The starting design is a nanobody (VHH) modelled against a DUF4160 domain-containing protein from Bacteroidota, with all three of its CDR loops resting on a patch of target strands and loops.

Starting nanobody: QLQLQESGPGLVKPSETLSLTCTVSGGSSRSALIYAGWIRQPPGKGLEWIGDIYGGESTYYNPSLENRVTISVDTSKNQFSLKLSSVTAADTAVYYCARLRHDDYGRAAVHVRGQGTLVTVSS

Target, possibly one domain of a larger protein: MPTISIIDSIKIDVYSREHPPPHFHAIYAEYEELIIISTLETYQGELPKTQRKKVIKWAKGREDILLENFKRLNPRL

A model of the two together, with the target as the first chain:
């Protein structure tokens, strides 16, 4: 299952067959942002400011779990 | 709100390169460049997937076209492009650009599609 969590209608997904650096997807309506797990910086895409703040607040302290999920789904990386 | 618009020559001579650009505009346009692709429909036939690009780098092309296709992204212009080399009359089709997303199974699915542009390959 790609969905790790849902935060106020923001879907947090990690997919298989990915590229480094390790990242997760935050999806809100038409918006999608790929966020680097180690730095919580934008890799690609965008979210509205309010939603981005919620995602970053949620992700702080969860980097190890997010990375574990990324590695589990992308074992060849 | 999100809009995709194909542009490029409508007539291409055999053996030349078909070149199309998709311009993405409206809200969430930066999100739309994460996963993008091209589809075509020859006259009187079904839709045929050409290829896609994920993360601006990872390309996956229809094996029947693979040696002739190049897809690329220009994030600074909110554009992505298709080049199809060595065209023949069989490449005459309506060409569509598309924004893709992962579905519930992690597969690519069309989220938004452009209106399409007819490209005719003829002498």
């Amino acid at each position: 299952m790609p969905t790790i969590s849902i935060i106020d209608s923001i879907k947090i997904d990690v997919y298989s067959r990915e590229h480094p650096p390790p990242h997760f997807h935050a999806i809100y309506a038409e918006y999608e942002e790929l966020i680097i797990i180690s730095t919580l910086e934008t890799y690609q895409g965008e979210l509205p400011k309010t939603q981005r703040k919620k995602v970053i607040k949620w992700a702080k302290g969860r980097e190890d779990i997010l990375l574990e999920n990324f590695k589990r789904l992308n074992p060849r990386l | 709100q999100l809009q995709l618009q194909e542009s490029g020559p409508g007539l291409v001579k055999p053996s030349e390169t078909l070149s199309l650009t998709c311009t993405v505009s409206g809200g969430s346009s930066r999100s739309a460049l994460i996963y993008a692709g091209w589809i075509r429909q020859p006259p009187g036939k079904g839709l045929e997937w050409i290829g896609d690009i994920y993360g601006g780098e990872s390309t996956y092309y229809n094996p029947s076209l693979e040696n002739r296709v190049t897809i690329s992204v220009d994030t600074s212009k909110n554009q992505f492009s298709l080049k199809l080399s060595s065209v023949t009359a069989a490449d005459t089709a309506v060409y569509y650009c598309a924004r893709l997303r992962h579905d519930d199974y992690g597969r690519a699915a069309v989220h938004v599609r452009g209106q399409g542009t007819l490209v005719t390959v003829s002498s």

Numbering runs sequentially along each chain, not by an antibody scheme. In CDR1, S28 lies against target E30 and Y31, R30 against target G45 and E46, and I34 against target E32, L34, Q44 and G45, while S31 hydrogen-bonds to the backbone of target E32 and E46. In CDR2, Y54 meets target E18 and H25, G55 meets target Q44, and S58 meets target H19. In CDR3, R99 and R101 hydrogen-bond to the backbone around target E30, and H102 rests on target Y15.

All structures here are predicted, and every binding outcome is computed from them, not measured. Each variant is built on the best design so far, the incumbent, and compared with it.

## Variant 1: Y54N

The CDR2 replacement Y54N is a predicted loss. The tyrosine both hydrogen-bonds to and lies against target E18 and H25. Asparagine keeps only the bond to E18, and the neighbouring backbone bond from binder G55 to target Q44 also disappears. A small polar group probably cannot supply the reach and surface of the aromatic ring. The starting design remains the incumbent.

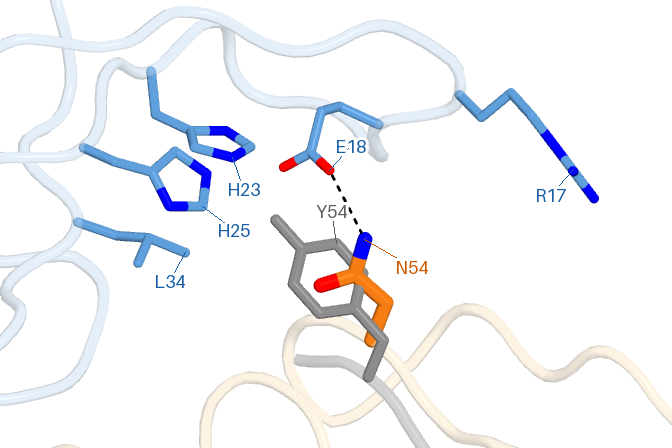
Y54N is shown with the old side chain in gray, the new one in orange, and target R17, E18, H23, H25 and L34 in blue. In every panel, a dashed line is a polar contact in that particular model; the discussion ignores those that don't recur across predictions.

## Variant 2: S29N

S29N, in CDR1, leaves predicted binding about the same. Serine only grazes target E46, and asparagine does no more. The position seems to lie at the margin of the interface, where either small polar side chain serves. The replacement is not kept.

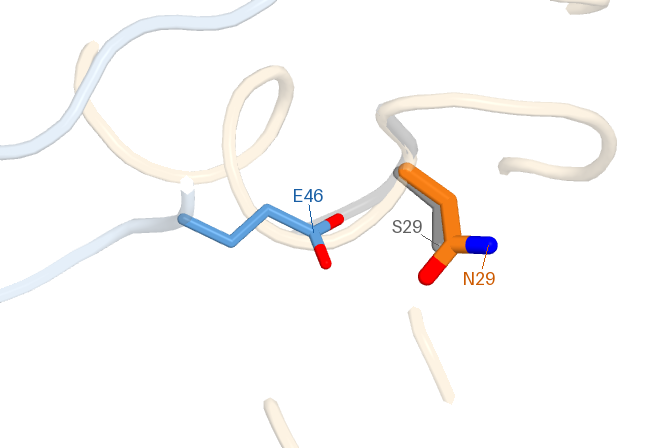
S29N is shown beside target E46.

## Variant 3: R30K, G55A and S58N

Together, R30K in CDR1 and G55A and S58N in CDR2 are predicted to boost binding. Lysine keeps the positive charge and still lies along target G45 and E46, though the backbone hydrogen bond from this position to E46 is gone. Alanine preserves the backbone bond to target Q44 and, with its added methyl group, gains contact with target Y43. Asparagine hydrogen-bonds to target H19 as serine does, but also fits against it. Elsewhere, binder R101 loses its bond to the backbone of target E30.

The closer fit of CDR2 plausibly outweighs the lost bonds, although no single replacement can take the credit. All three enter the incumbent.

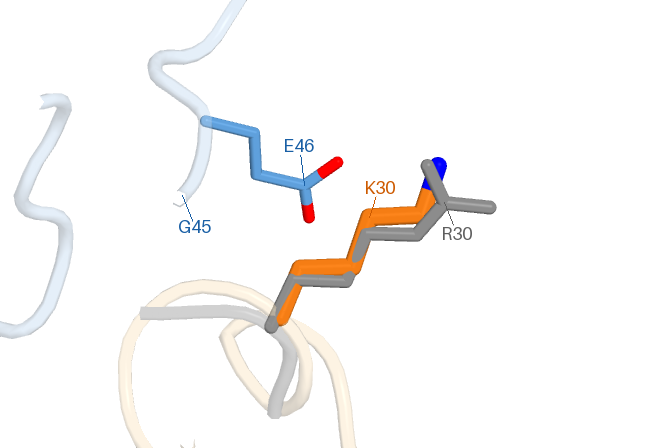
R30K is shown with target G45 and E46.

## Variant 4: L33D

The CDR1 replacement L33D is expected to hurt badly. The leucine has no stable contact with the target, yet with aspartate the complex can no longer be modelled with confidence. Direct contacts do not explain this. Leucine may support the shape of CDR1, or a new carboxylate may be unwelcome near such a glutamate-rich site. The incumbent keeps L33.

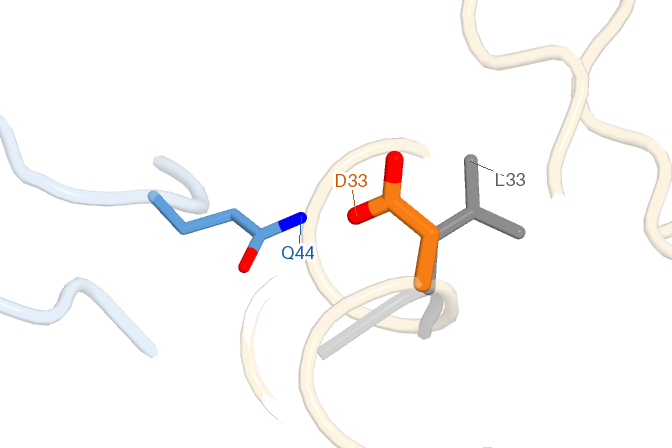
L33D is shown with target Q44.

## Variant 5: N58T, R107G and A108V

Combining N58T in CDR2 with R107G and A108V in CDR3 gives a variant that comes out behind in the prediction. Threonine merely brushes target H19, giving up the hydrogen bond and snug fit of asparagine. Binder positions 107 and 108 make no lasting target contact before or after. The visible damage is therefore at position 58, but this variant alone cannot separate the three effects. None is carried forward.

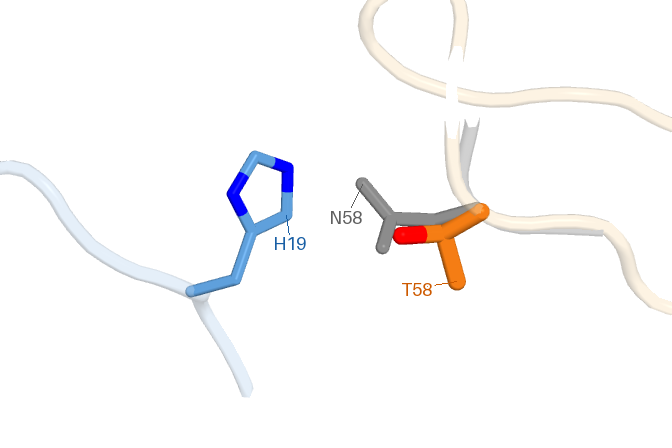
N58T is shown next to target H19.

## Variant 6: R101S

R101S, in CDR3, is roughly neutral in the prediction. Arginine hydrogen-bonds to the backbone of target A29 and Y31, leans on E30 and forms a salt bridge with E32, and serine keeps none of this. The contacts alone would suggest a loss. One possible reading is that these polar interactions repay little more than the cost of stripping water from a flexible, charged side chain and holding it still. R101 stays.

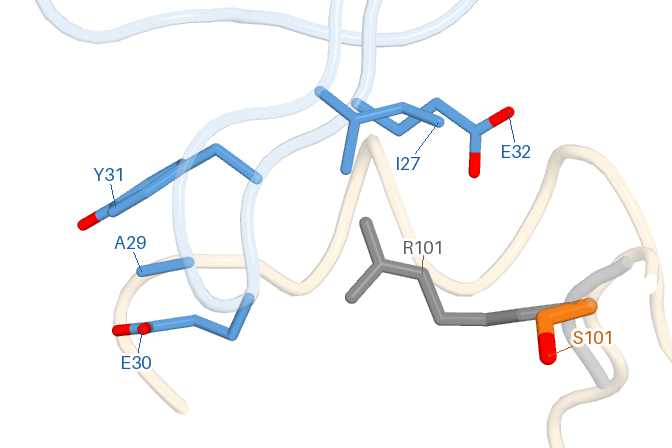
R101S is shown with target I27, A29, E30, Y31 and E32.

## Variant 7: K30N

K30N, in CDR1, is predicted to diminish binding. Asparagine still lies against target G45 and E46 and even adds a hydrogen bond to E46. Binder Y54 also gains contacts with target H23 and L34, and binder R99 a salt bridge with target E32. These gains do not account for the result. A long, positive side chain may simply suit the surroundings of the acidic E46 better than a short, neutral one. The incumbent retains lysine.

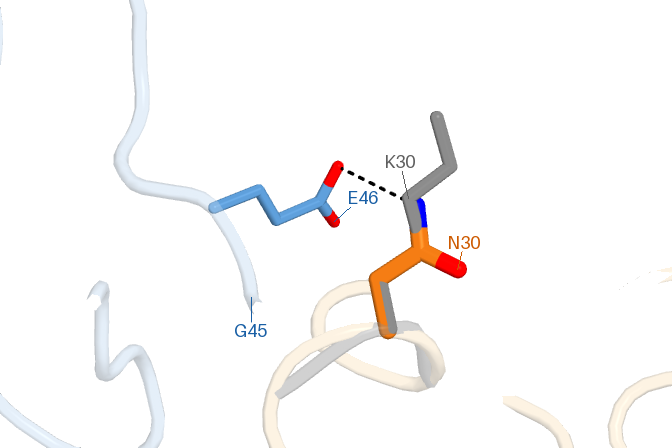
K30N is shown against target G45 and E46.

## Variant 8: K30Y, Y54D and D104V

K30Y, Y54D and D104V, one in each CDR, bring a large predicted loss. No reliable binding arrangement emerges, so only the old contacts can be read. Binder K30 lies on target G45 and E46, Y54 engages target E18, H19 and H25, and D104 skims target M1, P2 and K11. Y54D is a reasonable suspect, since it removes the ring and would put a negative charge near E18, but the other replacements may contribute. All three are discarded.

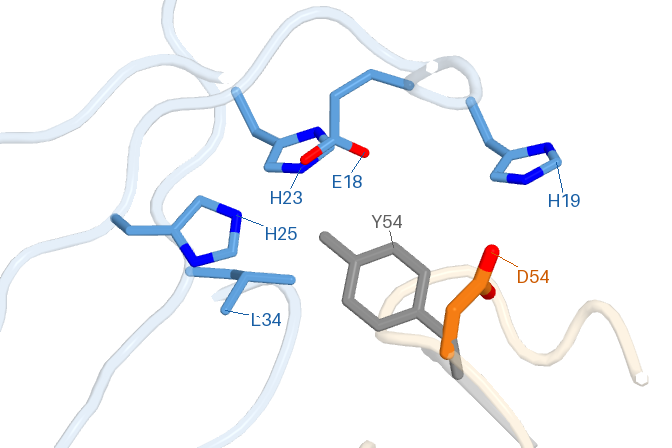
Y54D, with the variant laid onto the earlier design's pose, is shown among target E18, H19, H23, H25 and L34.

## Variant 9: N58T

On its own, N58T is expected to hurt. The hydrogen bond and close fit with target H19 again dwindle to a glancing contact, and a new bond from binder E57 to target Y43 does not compensate. This CDR2 replacement is thus enough for a predicted loss without its companions from variant 5. Threonine, shorter than asparagine and branched near the backbone, probably presents its polar group poorly to the histidine. N58 is retained.

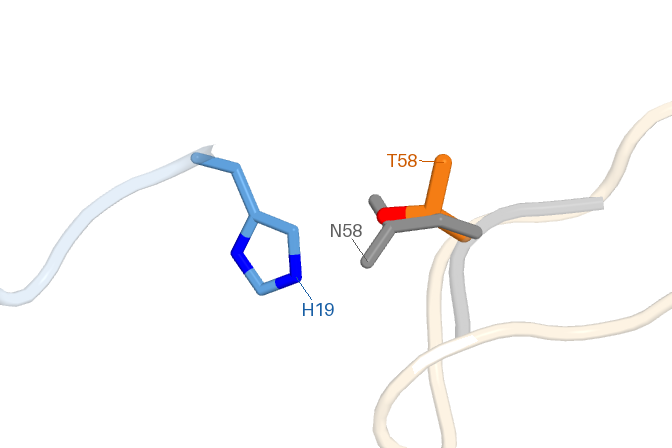
The single replacement N58T is shown with target H19.

## Variant 10: I34N, R101D and H102F

With I34N in CDR1 and R101D and H102F in CDR3, the design falls far behind in the prediction. Its placement on the target becomes uncertain. I34N puts a polar amide where a hydrophobic side chain sits among target E32, L34, Q44 and G45. R101D reverses a charge beside target E30 and E32, which could cause a repulsion that the tolerated serine would not. H102F removes the polar atoms from the ring that meets target Y15. Any of these could be responsible, and none is kept.

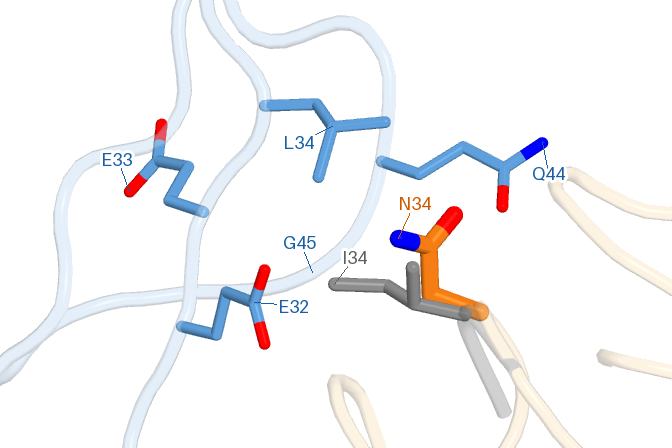
I34N, with the variant superimposed on the earlier design's pose, is shown with target E32, E33, L34, Q44 and G45.

## Variant 11: A109R and H111D

The CDR3 pair A109R and H111D is a predicted gain. Position 109 has no persistent target contact as either residue, and aspartate at 111 gives up the histidine's contact with target E30. Over in CDR1, K30 gains a salt bridge with target E46, while G27 loses a backbone hydrogen bond to target Y31. The benefit appears indirect, perhaps through a shift in how the loops settle, and cannot be assigned to either replacement. Both join the incumbent.

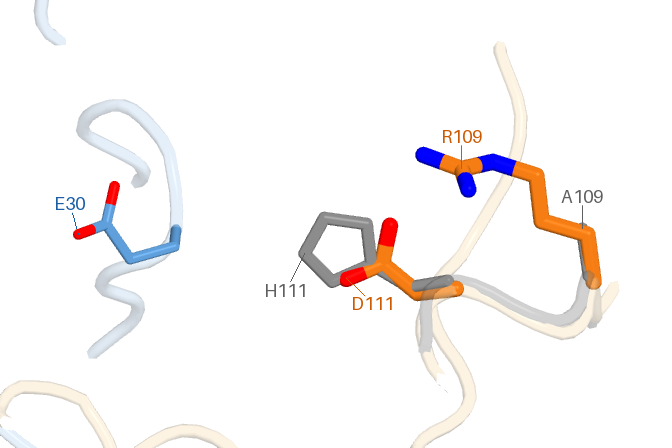
H111D and A109R are shown with target E30.

## Variant 12: G27V and S31K

G27V and S31K, both in CDR1, are predicted to diminish binding sharply. In the incumbent, G27 hardly reaches target Y31, whereas S31 nestles against target Y31 and E32 and hydrogen-bonds to the backbone of E32 and E46. The variant yields no trustworthy model of the complex. Lysine is probably too long for the space that serine fills, however acidic the neighbourhood, and valine may also restrict a bend that glycine allows. The incumbent is unchanged.

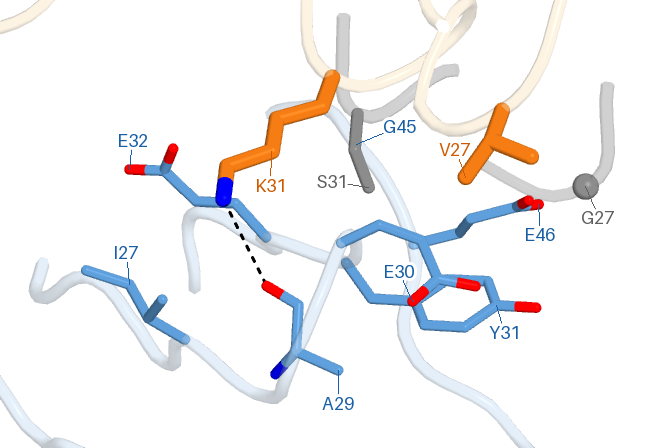
S31K and G27V are shown with target I27, A29, E30, Y31, E32, G45 and E46.

## Variant 13: A36V

A36V, in CDR1, comes out ahead in the prediction. Neither side chain is in steady contact with the target, and the differences appear elsewhere. Binder S28 trades its contact with target E30 for a hydrogen bond to E46, binder Y54 gains one to target H23, and binder K30 loses its salt bridge with E46. The larger valine may fill space within the nanobody and adjust the seating of its loops. V36 is carried forward.

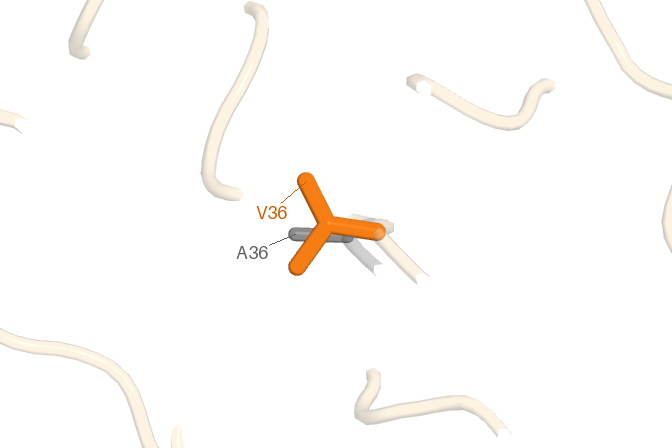
A36V is shown with no target residue near enough to be drawn.

## Variant 14: R101G and D104V

A large predicted loss follows from R101G and D104V in CDR3. Glycine gives up the arginine's bond to the backbone of target A29 and its salt bridge with E32. Valine, like aspartate, only grazes target P2. Binder N58 and R99 lose their hydrogen bonds to target H19 and E30 respectively, while binder E57 gains one to target Y43.

Since serine is tolerated at 101 in an earlier incumbent, the missing arginine contacts are unlikely to be the whole cause. Glycine may loosen the loop, or D104V, also present in variant 8, may disturb it. Neither is adopted.

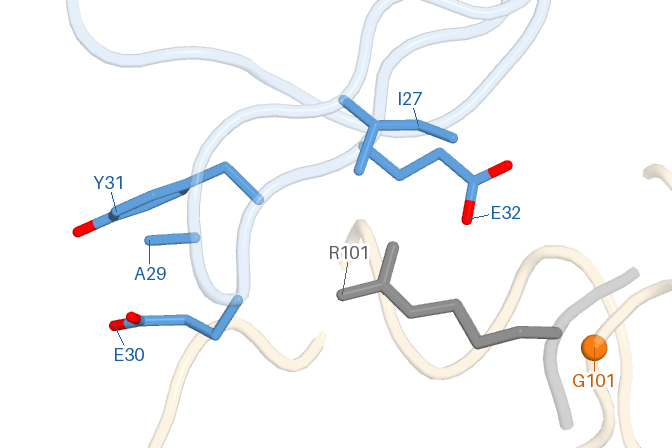
R101G is shown with target I27, A29, E30, Y31 and E32.

## Variant 15: Y60D

Y60D, in CDR2, is expected to help. The tyrosine's hydrogen bond to target H19 disappears, and aspartate makes no regular target contact in its place. Meanwhile, in CDR3, D104 settles against target P2 and R107 against target R17. The local change does not explain the gain, but removing a bulky ring may let the nanobody sit with CDR3 closer to the target. This variant becomes the incumbent.

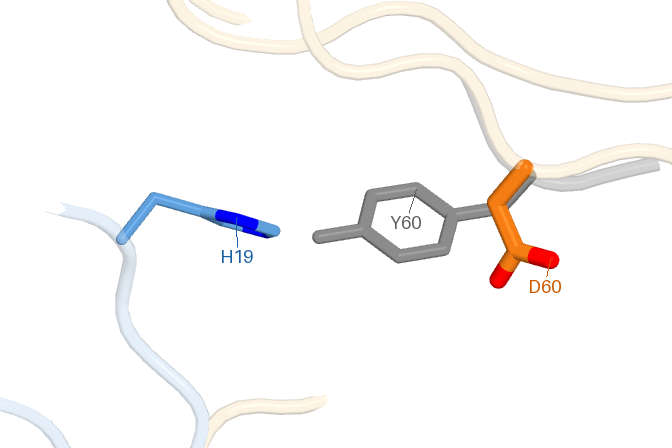
Y60D is shown near target H19.

## Variant 16: H102I

The CDR3 replacement H102I produces a large predicted loss. Histidine rests against target Y15, and with isoleucine the nanobody finds no dependable position on the target. A flat, partly polar ring probably fits against the tyrosine in a way that a branched aliphatic group cannot. H102 stays.

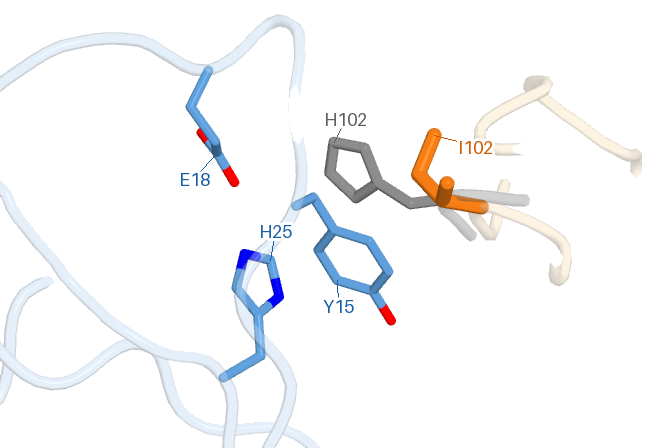
H102I, with the variant laid onto the earlier design's pose, is shown with target Y15, E18 and H25.

## The resulting design

The best design overall carries R30K, A36V, G55A, S58N, Y60D, A109R and H111D. It comes out far ahead of the start in the prediction, and its interface is modelled with confidence.

Final nanobody: QLQLQESGPGLVKPSETLSLTCTVSGGSSKSALIYVGWIRQPPGKGLEWIGDIYAGENTDYNPSLENRVTISVDTSKNQFSLKLSSVTAADTAVYYCARLRHDDYGRARVDVRGQGTLVTVSS

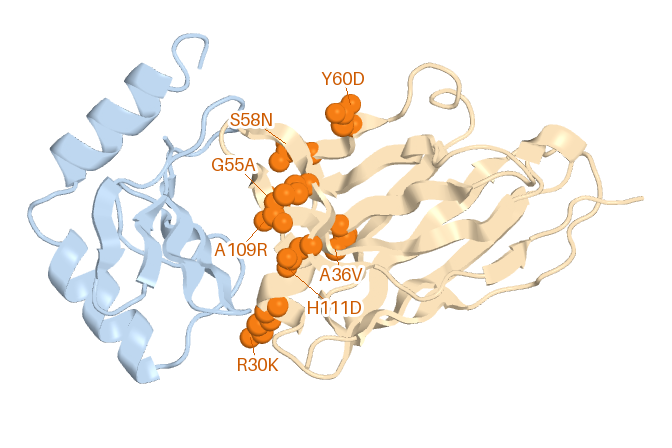
The whole final complex is shown with the target in pale blue, the binder in pale orange, and the side chains that differ from the start as orange spheres.

## What this target wants

In CDR1, the predictions favor a long, positive side chain at 30 beside target E46, leucine at 33 and valine at 36, the last two apparently as internal support. The small S31 and hydrophobic I34 lie close against the target around E32 and seem worth preserving, though each is replaced only alongside other residues.

In CDR2, they favor tyrosine at 54, spanning target E18, H19, H23, H25 and L34, and asparagine over threonine at 58 against target H19. Alanine at 55 fits against target Y43 and Q44, and aspartate is preferred to tyrosine at 60. In CDR3, they favor histidine at 102 against target Y15, and the R109 and D111 pair. Binder R99 and R101 form salt bridges with target E32, although serine at 101 is tolerated.

The predictions argue against shrinking binder Y54 to a small polar residue, placing aspartate at 33 or putting isoleucine at 102. With less certainty, since the evidence comes from combined replacements, they also disfavor bulk at 27 and 31, a polar side chain at 34, glycine or aspartate at 101, and valine at 104.